The starting design is an 86-residue minibinder against a bacterial transcriptional activator domain-containing protein from Streptomyces.

Target sequence, possibly a single domain: MAAVGAALAHYRGPFAQGGGYLWADTVREHLGMKATDAALRLARQAEQVEASPRERDAVLTLLEHLGAIHPDHERLAQHAIRLYQACGRNDAARHTYTRLARHLSDLGLEPEPATQALNTPRTRQTR

Starting binder: SNEDDELDPTVTLRVRRIEPGIYAGNLDVSSPDGESLRMRVEVRLEDDVLVILRYEQDSSDPALSFEELSPTFLIMMYAEIAEQQN

A model of the two together, with the target as the first chain:
Amino acid sequence: MAAVGAALAHYRGPFAQGGGYLWADTVREHLGMKATDAALRLARQAEQVEASPRERDAVLTLLEHLGAIHPDHERLAQHAIRLYQACGRNDAARHTYTRLARHLSDLGLEPEPATQALNTPRTRQTR
Amino acid sequence: SNEDDELDPTVTLRVRRIEPGIYAGNLDVSSPDGESLRMRVEVRLEDDVLVILRYEQDSSDPALSFEELSPTFLIMMYAEIAEQQN
Repeated sequence: MAAVGAALAHYRGPFAQGGGYLWADTVREHLGMKATDAALRLARQAEQVEASPRERDAVLTLLEHLGAIHPDHERLAQHAIRLYQACGRNDAARHTYTRLARHLSDLGLEPEPATQALNTPRTRQTR
Repeated sequence: SNEDDELDPTVTLRVRRIEPGIYAGNLDVSSPDGESLRMRVEVRLEDDVLVILRYEQDSSDPALSFEELSPTFLIMMYAEIAEQQN
């Protein structure tokens, strides 16, 4: 009961609702979606050649935070990988890919081909 | 579609520069049922990072806390500030 209930209690479906419960979860979900969309817009801007290293680092901090909350979100991971690579931080990019792949594997999935292509060493070795 | 999708909140974010490098963000969330959340934060932009100077919150639901929502709020503010500068 308690162990099974703990897993189900984490999922607060209709049977577990209280007074303000649905409202708070709705707000969390809606704001989370808006923040994710905002971070993706920032990431596309930071990937442009004109973006400063400081701007890229700031956006990476946001993507790392959101990636910890949404570890199976491929678009967030893709952008973080690209930004790490643009900053020359290829070990961090590889770590980010590995973490995503591990989370997806736990779900019986694997990264999309576009994501896998980012993990291939590209032009880093041509410096 | 309408009021019954209705558990969808109305979300408004306004961001205003109050001094060079200092911004105020106002996040208003409301529902037709009268539930509401209002958060105001003042931040300093230092080296492309927002540093919270102060905040206040007024919520009809005490389960919603600034500590939990502030990372989300700050991400939205940062994006808005970046758009205003470009």

The binder lays its helix across a largely nonpolar helical surface that includes target Leu31, Ala35, Ala38, Leu42 and Leu62. Its strands and loops gather around target Trp23, while acidic side chains pair with target Arg28, Arg41 and Arg54.

All structures and binding changes here are a computational model's predictions, not observations. Each trial makes swaps in the binder and is compared with the template, the best design so far.

## Trial 1: D47Y and L64I

Binder Asp47 forms a salt bridge with target Arg54, and binder Leu64 rests on target Ala24, Val27 and Arg28. What do D47Y and L64I do?

Prediction: The pair is predicted to weaken binding. Tyr47 touches target Arg54 but cannot pair with its charge. Ile64 trades target Arg28 for Trp23, and binder Ala63 loses its backbone hydrogen bond to that arginine. Either swap could be responsible.

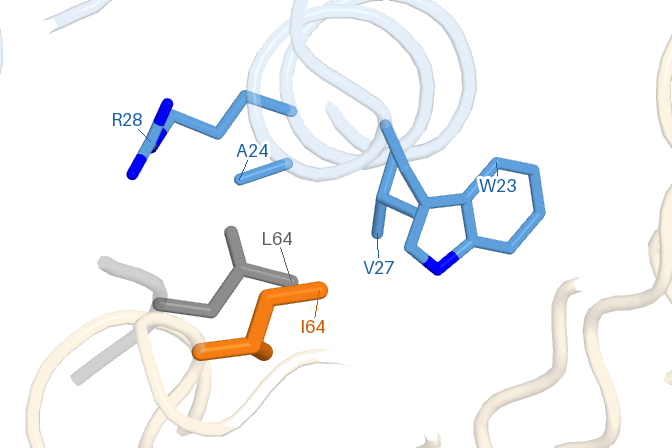
L64I near target Trp23, Ala24, Val27 and Arg28, with the old side chain gray, the new one orange and target residues blue. Throughout, dashed lines are the polar contacts of just the one model drawn; only those that persist from model to model count as bonds in the text.

## Trial 2: L69A, A82E and E83Q

Binder Leu69 contacts target Leu31, binder Ala82 grazes target Leu42 and Gln45, and binder Glu83 pairs with target Arg41. How do L69A, A82E and E83Q fare?

Prediction: This variant is predicted to bind far worse. Glu82 reaches target Leu42, but Ala69 and Gln83 only brush their partners. Losing both nonpolar contact and a salt bridge probably outweighs the gain.

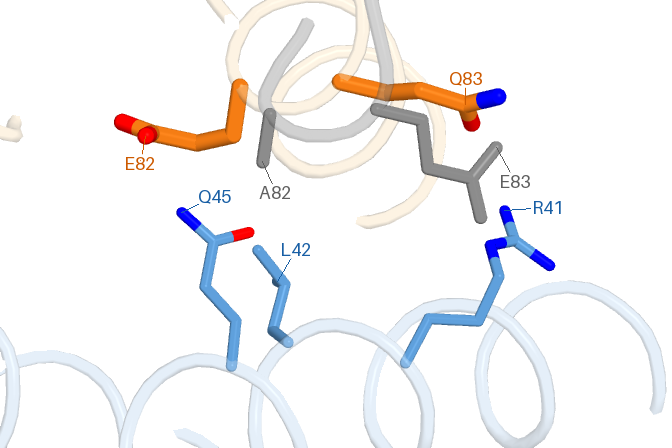
A82E and E83Q beside target Arg41, Leu42 and Gln45.

## Trial 3: E68A and P71H

Binder Glu68 makes a salt bridge to target Arg28, and binder Pro71 sits against target His65. What follows from E68A and P71H?

Prediction: The calculation disfavors them. Ala68 has no lasting target contact, and His71 only skims target His65 and Ile69. The missing charge pair is a plausible cause, though replacing proline may also matter.

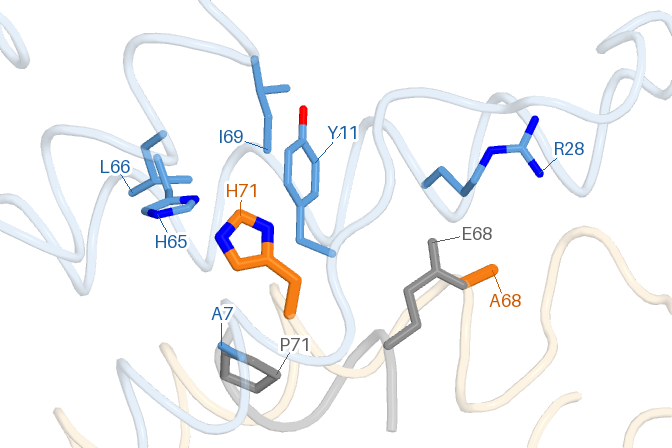
P71H and E68A with target residues including Arg28, His65 and Ile69.

## Trial 4: I75W and A79Y

Binder Ile75 nestles among target Ala35, Ala39, Leu62 and Leu66, while binder Ala79 meets target Ala38 and Leu42. What is the effect of I75W and A79Y?

Prediction: Together they are predicted to be strongly deleterious. The model finds no reliable placement for the binder, so new contacts are unknown. The rings may be too bulky for such closely fitted helices.

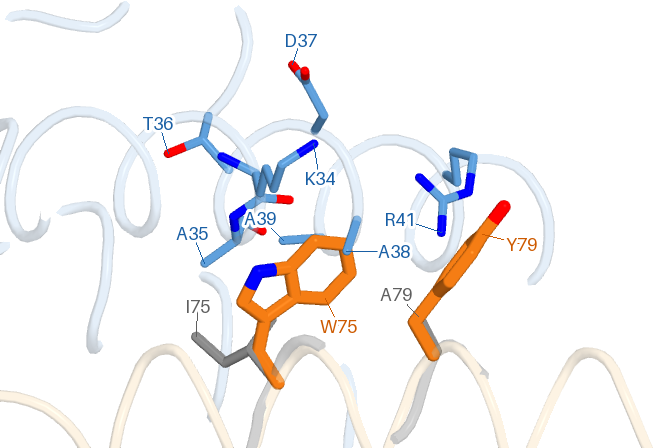
I75W and A79Y laid onto the template's pose, near target Ala35, Ala38 and Ala39.

## Trial 5: E35S and E83L

Binder Glu35 lies against target Trp23, and binder Glu83 pairs with target Arg41. How does binding respond to E35S and E83L?

Prediction: Binding is predicted to weaken sharply. Ser35 still touches target Trp23, which gains a hydrogen bond from binder Ser31, but Leu83 only grazes target Arg41 and Gln45. As in trial 2, the broken salt bridge is a suspect.

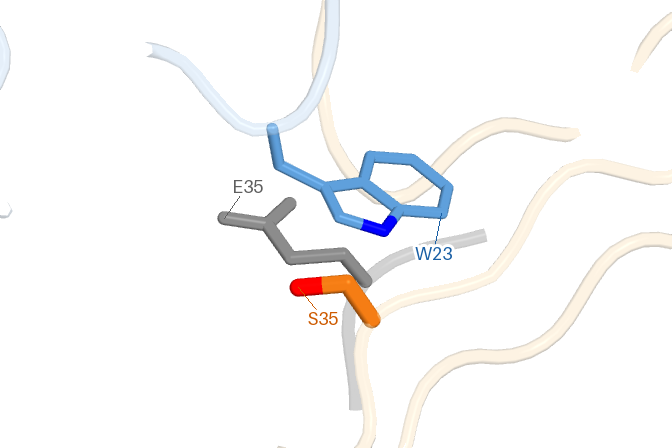
E35S beside target Trp23.

## Trial 6: L64Y

Binder Leu64 covers target Ala24, Val27 and Arg28 from a loop. What does L64Y do on its own?

Prediction: It is heavily disfavored by the calculation. Like isoleucine before it, tyrosine contacts target Trp23, Ala24 and Val27 but leaves Arg28. The binder helix also loses contacts at target His65 and Ala35, suggesting that leucine's shape helps seat the whole binder.

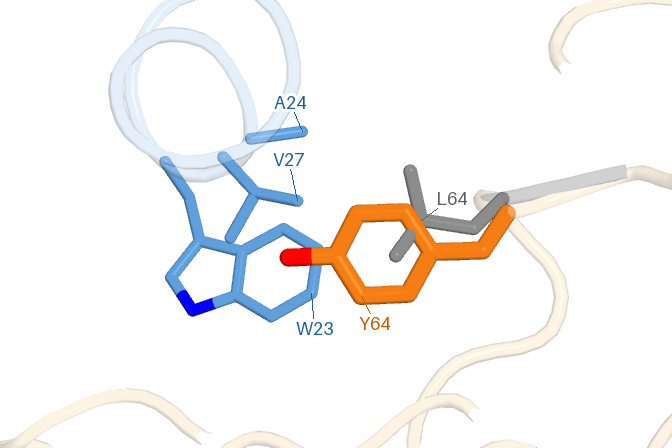
L64Y near target Trp23, Ala24 and Val27, with the old binder laid onto the new pose.

## Trial 7: D61P, M76R and E83H

Binder Asp61 touches target Gly20 and Trp23, binder Met76 lies on target Lys34 and Ala35, and binder Glu83 pairs with target Arg41. What comes of D61P, M76R and E83H?

Prediction: The variant is predicted to bind much worse, and its position on the target is uncertain. Arg76 might be repelled by target Lys34, but a stiffened loop or the removal of Glu83's charge could also contribute.

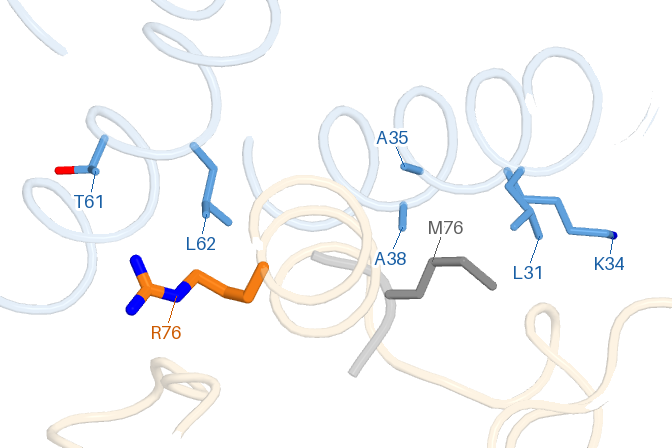
M76R laid onto the template's pose, near target Leu31, Lys34 and Ala35.

## Trial 8: E3Q and P9N

Binder Glu3 has no stable target contact, while binder Pro9 leans on target Trp23, Thr26 and His30. How do E3Q and P9N fare?

Prediction: They are predicted to be beneficial, and this variant becomes the template. The binder shifts, Asn9 hydrogen-bonds to target Trp23 and Thr26, and binder Leu7 settles against target Glu29 and His30. Gln3 merely brushes target Met33, so asparagine's amide is the likelier contributor, though neither swap is tested alone.

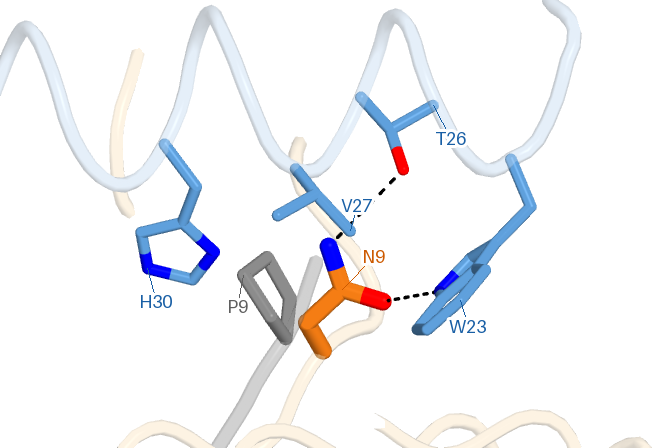
P9N among target Trp23, Thr26, Val27 and His30.

## Trial 9: N9D, L69K and L74V

Binder Asn9 hydrogen-bonds to target Trp23 and Thr26, binder Leu69 meets target Leu31, and binder Leu74 makes no regular target contact. What do N9D, L69K and L74V do?

Prediction: The set is predicted to weaken binding greatly, leaving no trustworthy pose. Aspartate lacks asparagine's hydrogen-bond donor, and lysine brings charge to a nonpolar contact. Either could hurt, as could valine's poor helix-forming tendency.

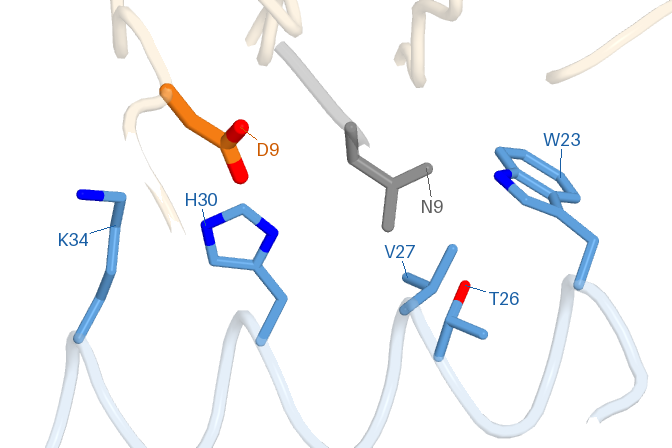
N9D laid onto the template's pose, near target Trp23, Thr26 and His30.

## Trial 10: I75F

In the current template, binder Ile75 contacts target Ala35 and Leu62. What is the effect of I75F?

Prediction: This swap is predicted to be deleterious. Phe75 keeps only target Leu62, while binder Thr72 and Tyr78 lose target Ala35 and Leu42, respectively. The ring probably props the helices apart, consistent with trial 4.

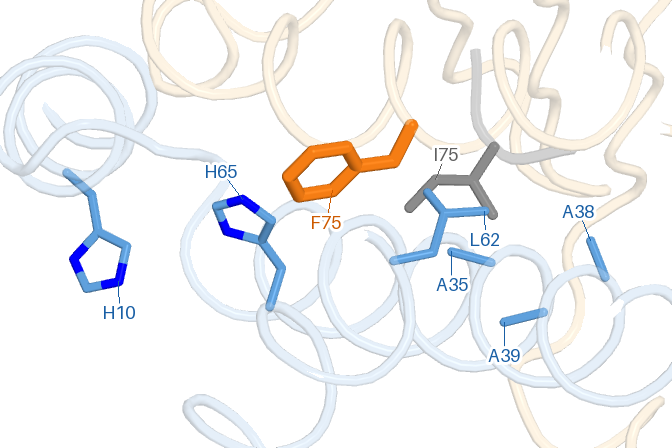
I75F near target Ala35, Ala39, Leu62 and His65.

## Trial 11: A82R

Binder Ala82 makes only glancing contact with target Leu42 and Gln45. How does binding respond to A82R?

Prediction: Arginine is predicted to strengthen binding and joins the template. It lies along target Leu42 and forms a salt bridge with target Glu55. Glutamate reached the same leucine in trial 2 but would repel that acid, so both length and positive charge appear useful.

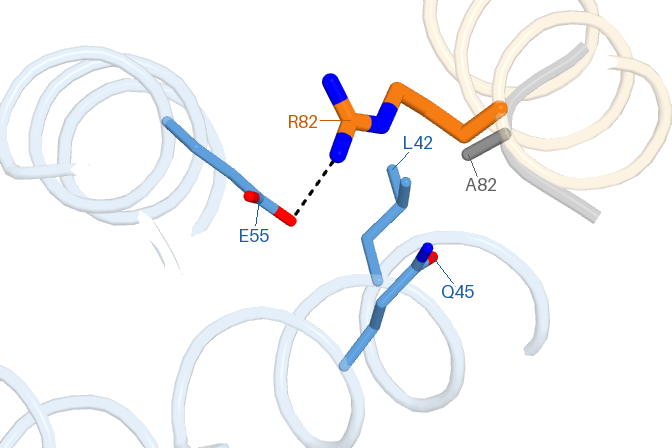
A82R with target Leu42, Gln45 and Glu55.

## Trial 12: L37M and A79I

Binder Leu37 lightly touches target Trp23 and Val27, and binder Ala79 fits against target Ala38 and Leu42. What follows from L37M and A79I?

Prediction: The calculation strongly disfavors the pair. Met37 rests on target Trp23 and Ile79 adds target Ala39 and Leu62, yet binder Asp47 and Asp48 stop packing against target Arg54. Extra bulk at position 79 may disturb the fit, though methionine's role is unresolved.

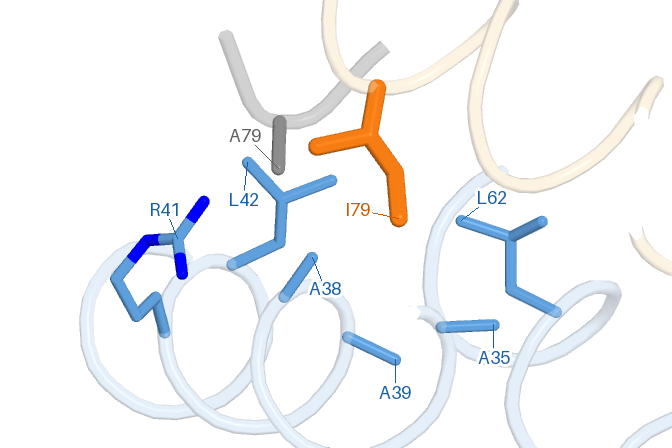
A79I among target Ala38, Ala39, Leu42 and Leu62.

## Trial 13: E6Y, E35Q and T72D

Binder Glu6 has no persistent target partner, binder Glu35 touches target Trp23, and binder Thr72 sits on target Leu31 and Ala35. What comes of E6Y, E35Q and T72D?

Prediction: The variant is predicted to bind better, and all three swaps enter the template. Tyr6 lies against target Tyr21 and Glu29, hydrogen-bonding to the latter. Gln35 and Asp72 keep the earlier contacts, and Asp72 adds a hydrogen bond to the backbone of target Gly32. The added contacts plausibly help, but credit cannot be divided.

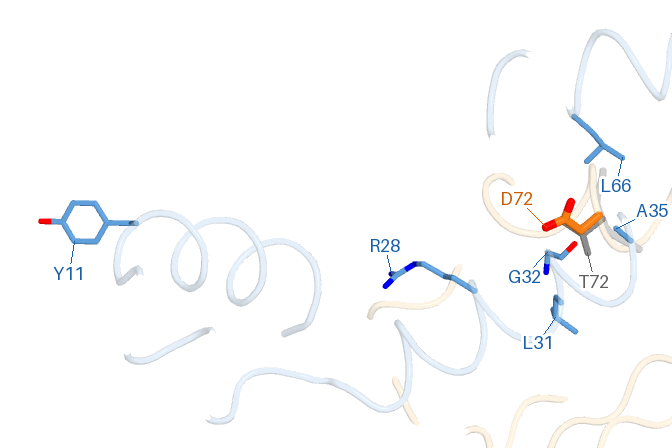
T72D near target Leu31, Gly32 and Ala35.

## Trial 14: N9L and L27I

Binder Asn9 hydrogen-bonds to target Trp23 and Thr26, and binder Leu27 contacts target Leu31. How do N9L and L27I fare?

Prediction: They are predicted to weaken binding. Leu9 touches target Trp23, Thr26 and His30 but cannot replace the amide's hydrogen bonds, and Ile27 loses its partner. The binder shifts, and its Tyr6 and Asp72 lose their hydrogen bonds too. Both swaps may contribute.

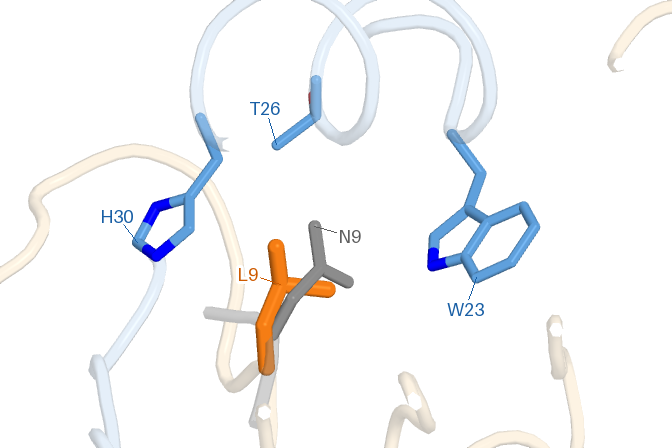
N9L near target Trp23, Thr26 and His30, with the old binder laid onto the new pose.

## Trial 15: Q35Y

Binder Gln35 lies against target Trp23. What does Q35Y do?

Prediction: It is predicted to be neutral, so the template keeps glutamine. Tyr35 contacts the same tryptophan, suggesting a tolerant position. Binder Ile75 gains target Ala39, while binder Asp47 loses its salt bridge and Asp72 its hydrogen bond, so neither of those links looks indispensable.

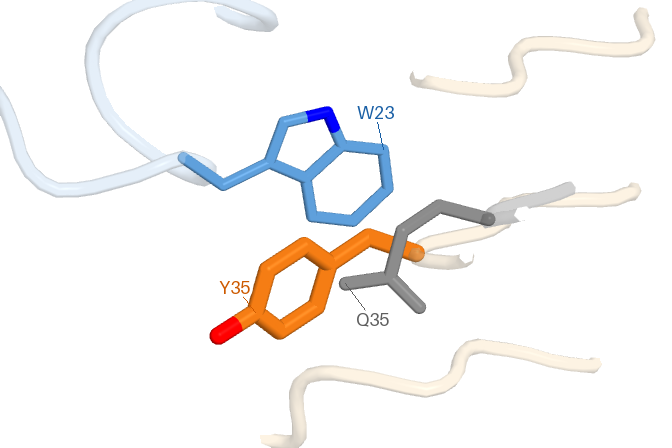
Q35Y beside target Trp23.

## Trial 16: S31M and P71N

Binder Ser31 touches target Trp23, and binder Pro71 meets target His65. What is the effect of S31M and P71N?

Prediction: This variant is predicted to bind worse. Met31 extends to target Val27, Asn71 keeps target His65, and binder Asp8 gains polar links to target His30 and Lys34. However, binder Asn9 loses its hydrogen bond to target Trp23, and binder Tyr6 loses its bond to target Glu29. Methionine may crowd this region, though the proline swap could share the cost.

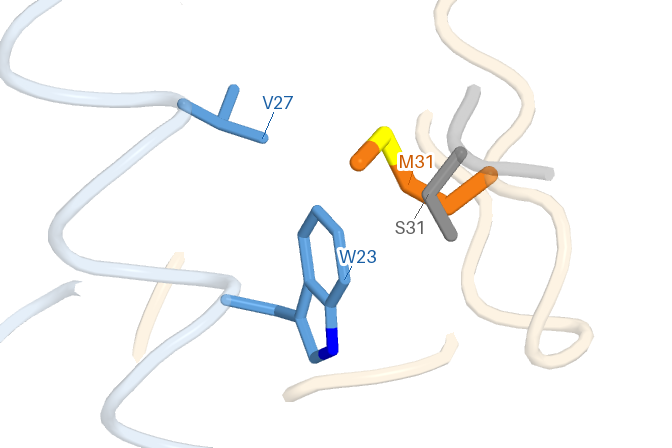
S31M beside target Trp23 and Val27.

## The resulting design

The best design comes from trial 13 and carries E3Q, E6Y, P9N, E35Q, T72D and A82R. It is predicted to bind far better than the start, with a confidently modelled interface.

Final binder: SNQDDYLDNTVTLRVRRIEPGIYAGNLDVSSPDGQSLRMRVEVRLEDDVLVILRYEQDSSDPALSFEELSPDFLIMMYAEIREQQN

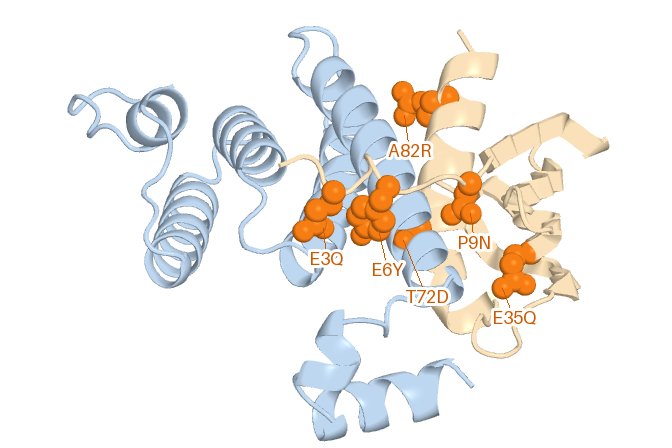
The final complex, with the target pale blue, the binder pale orange and side chains that differ from the start as orange spheres.

Along the binder helix, the predictions favor a close, nonpolar fit: Leu69 and Met76 against target Leu31, Ile75 against target Ala35, and a small Ala79 against target Ala38 and Leu42. Around that core they favor complementary charges, with binder Glu68, Glu83 and Arg82 facing target Arg28, Arg41 and Glu55, respectively. Near target Trp23, they favor binder Leu64 for shape and Asn9 for hydrogen bonding. Binder Tyr6 and Asp72 offer further hydrogen bonds, while position 35 accepts glutamine or tyrosine.

The predictions argue against aromatic rings at binder positions 64 and 75. More tentatively, since these swaps came in combinations, they discourage enlarging Ala79, replacing Asn9, Leu69 or Pro71, and removing the acids at positions 68 and 83.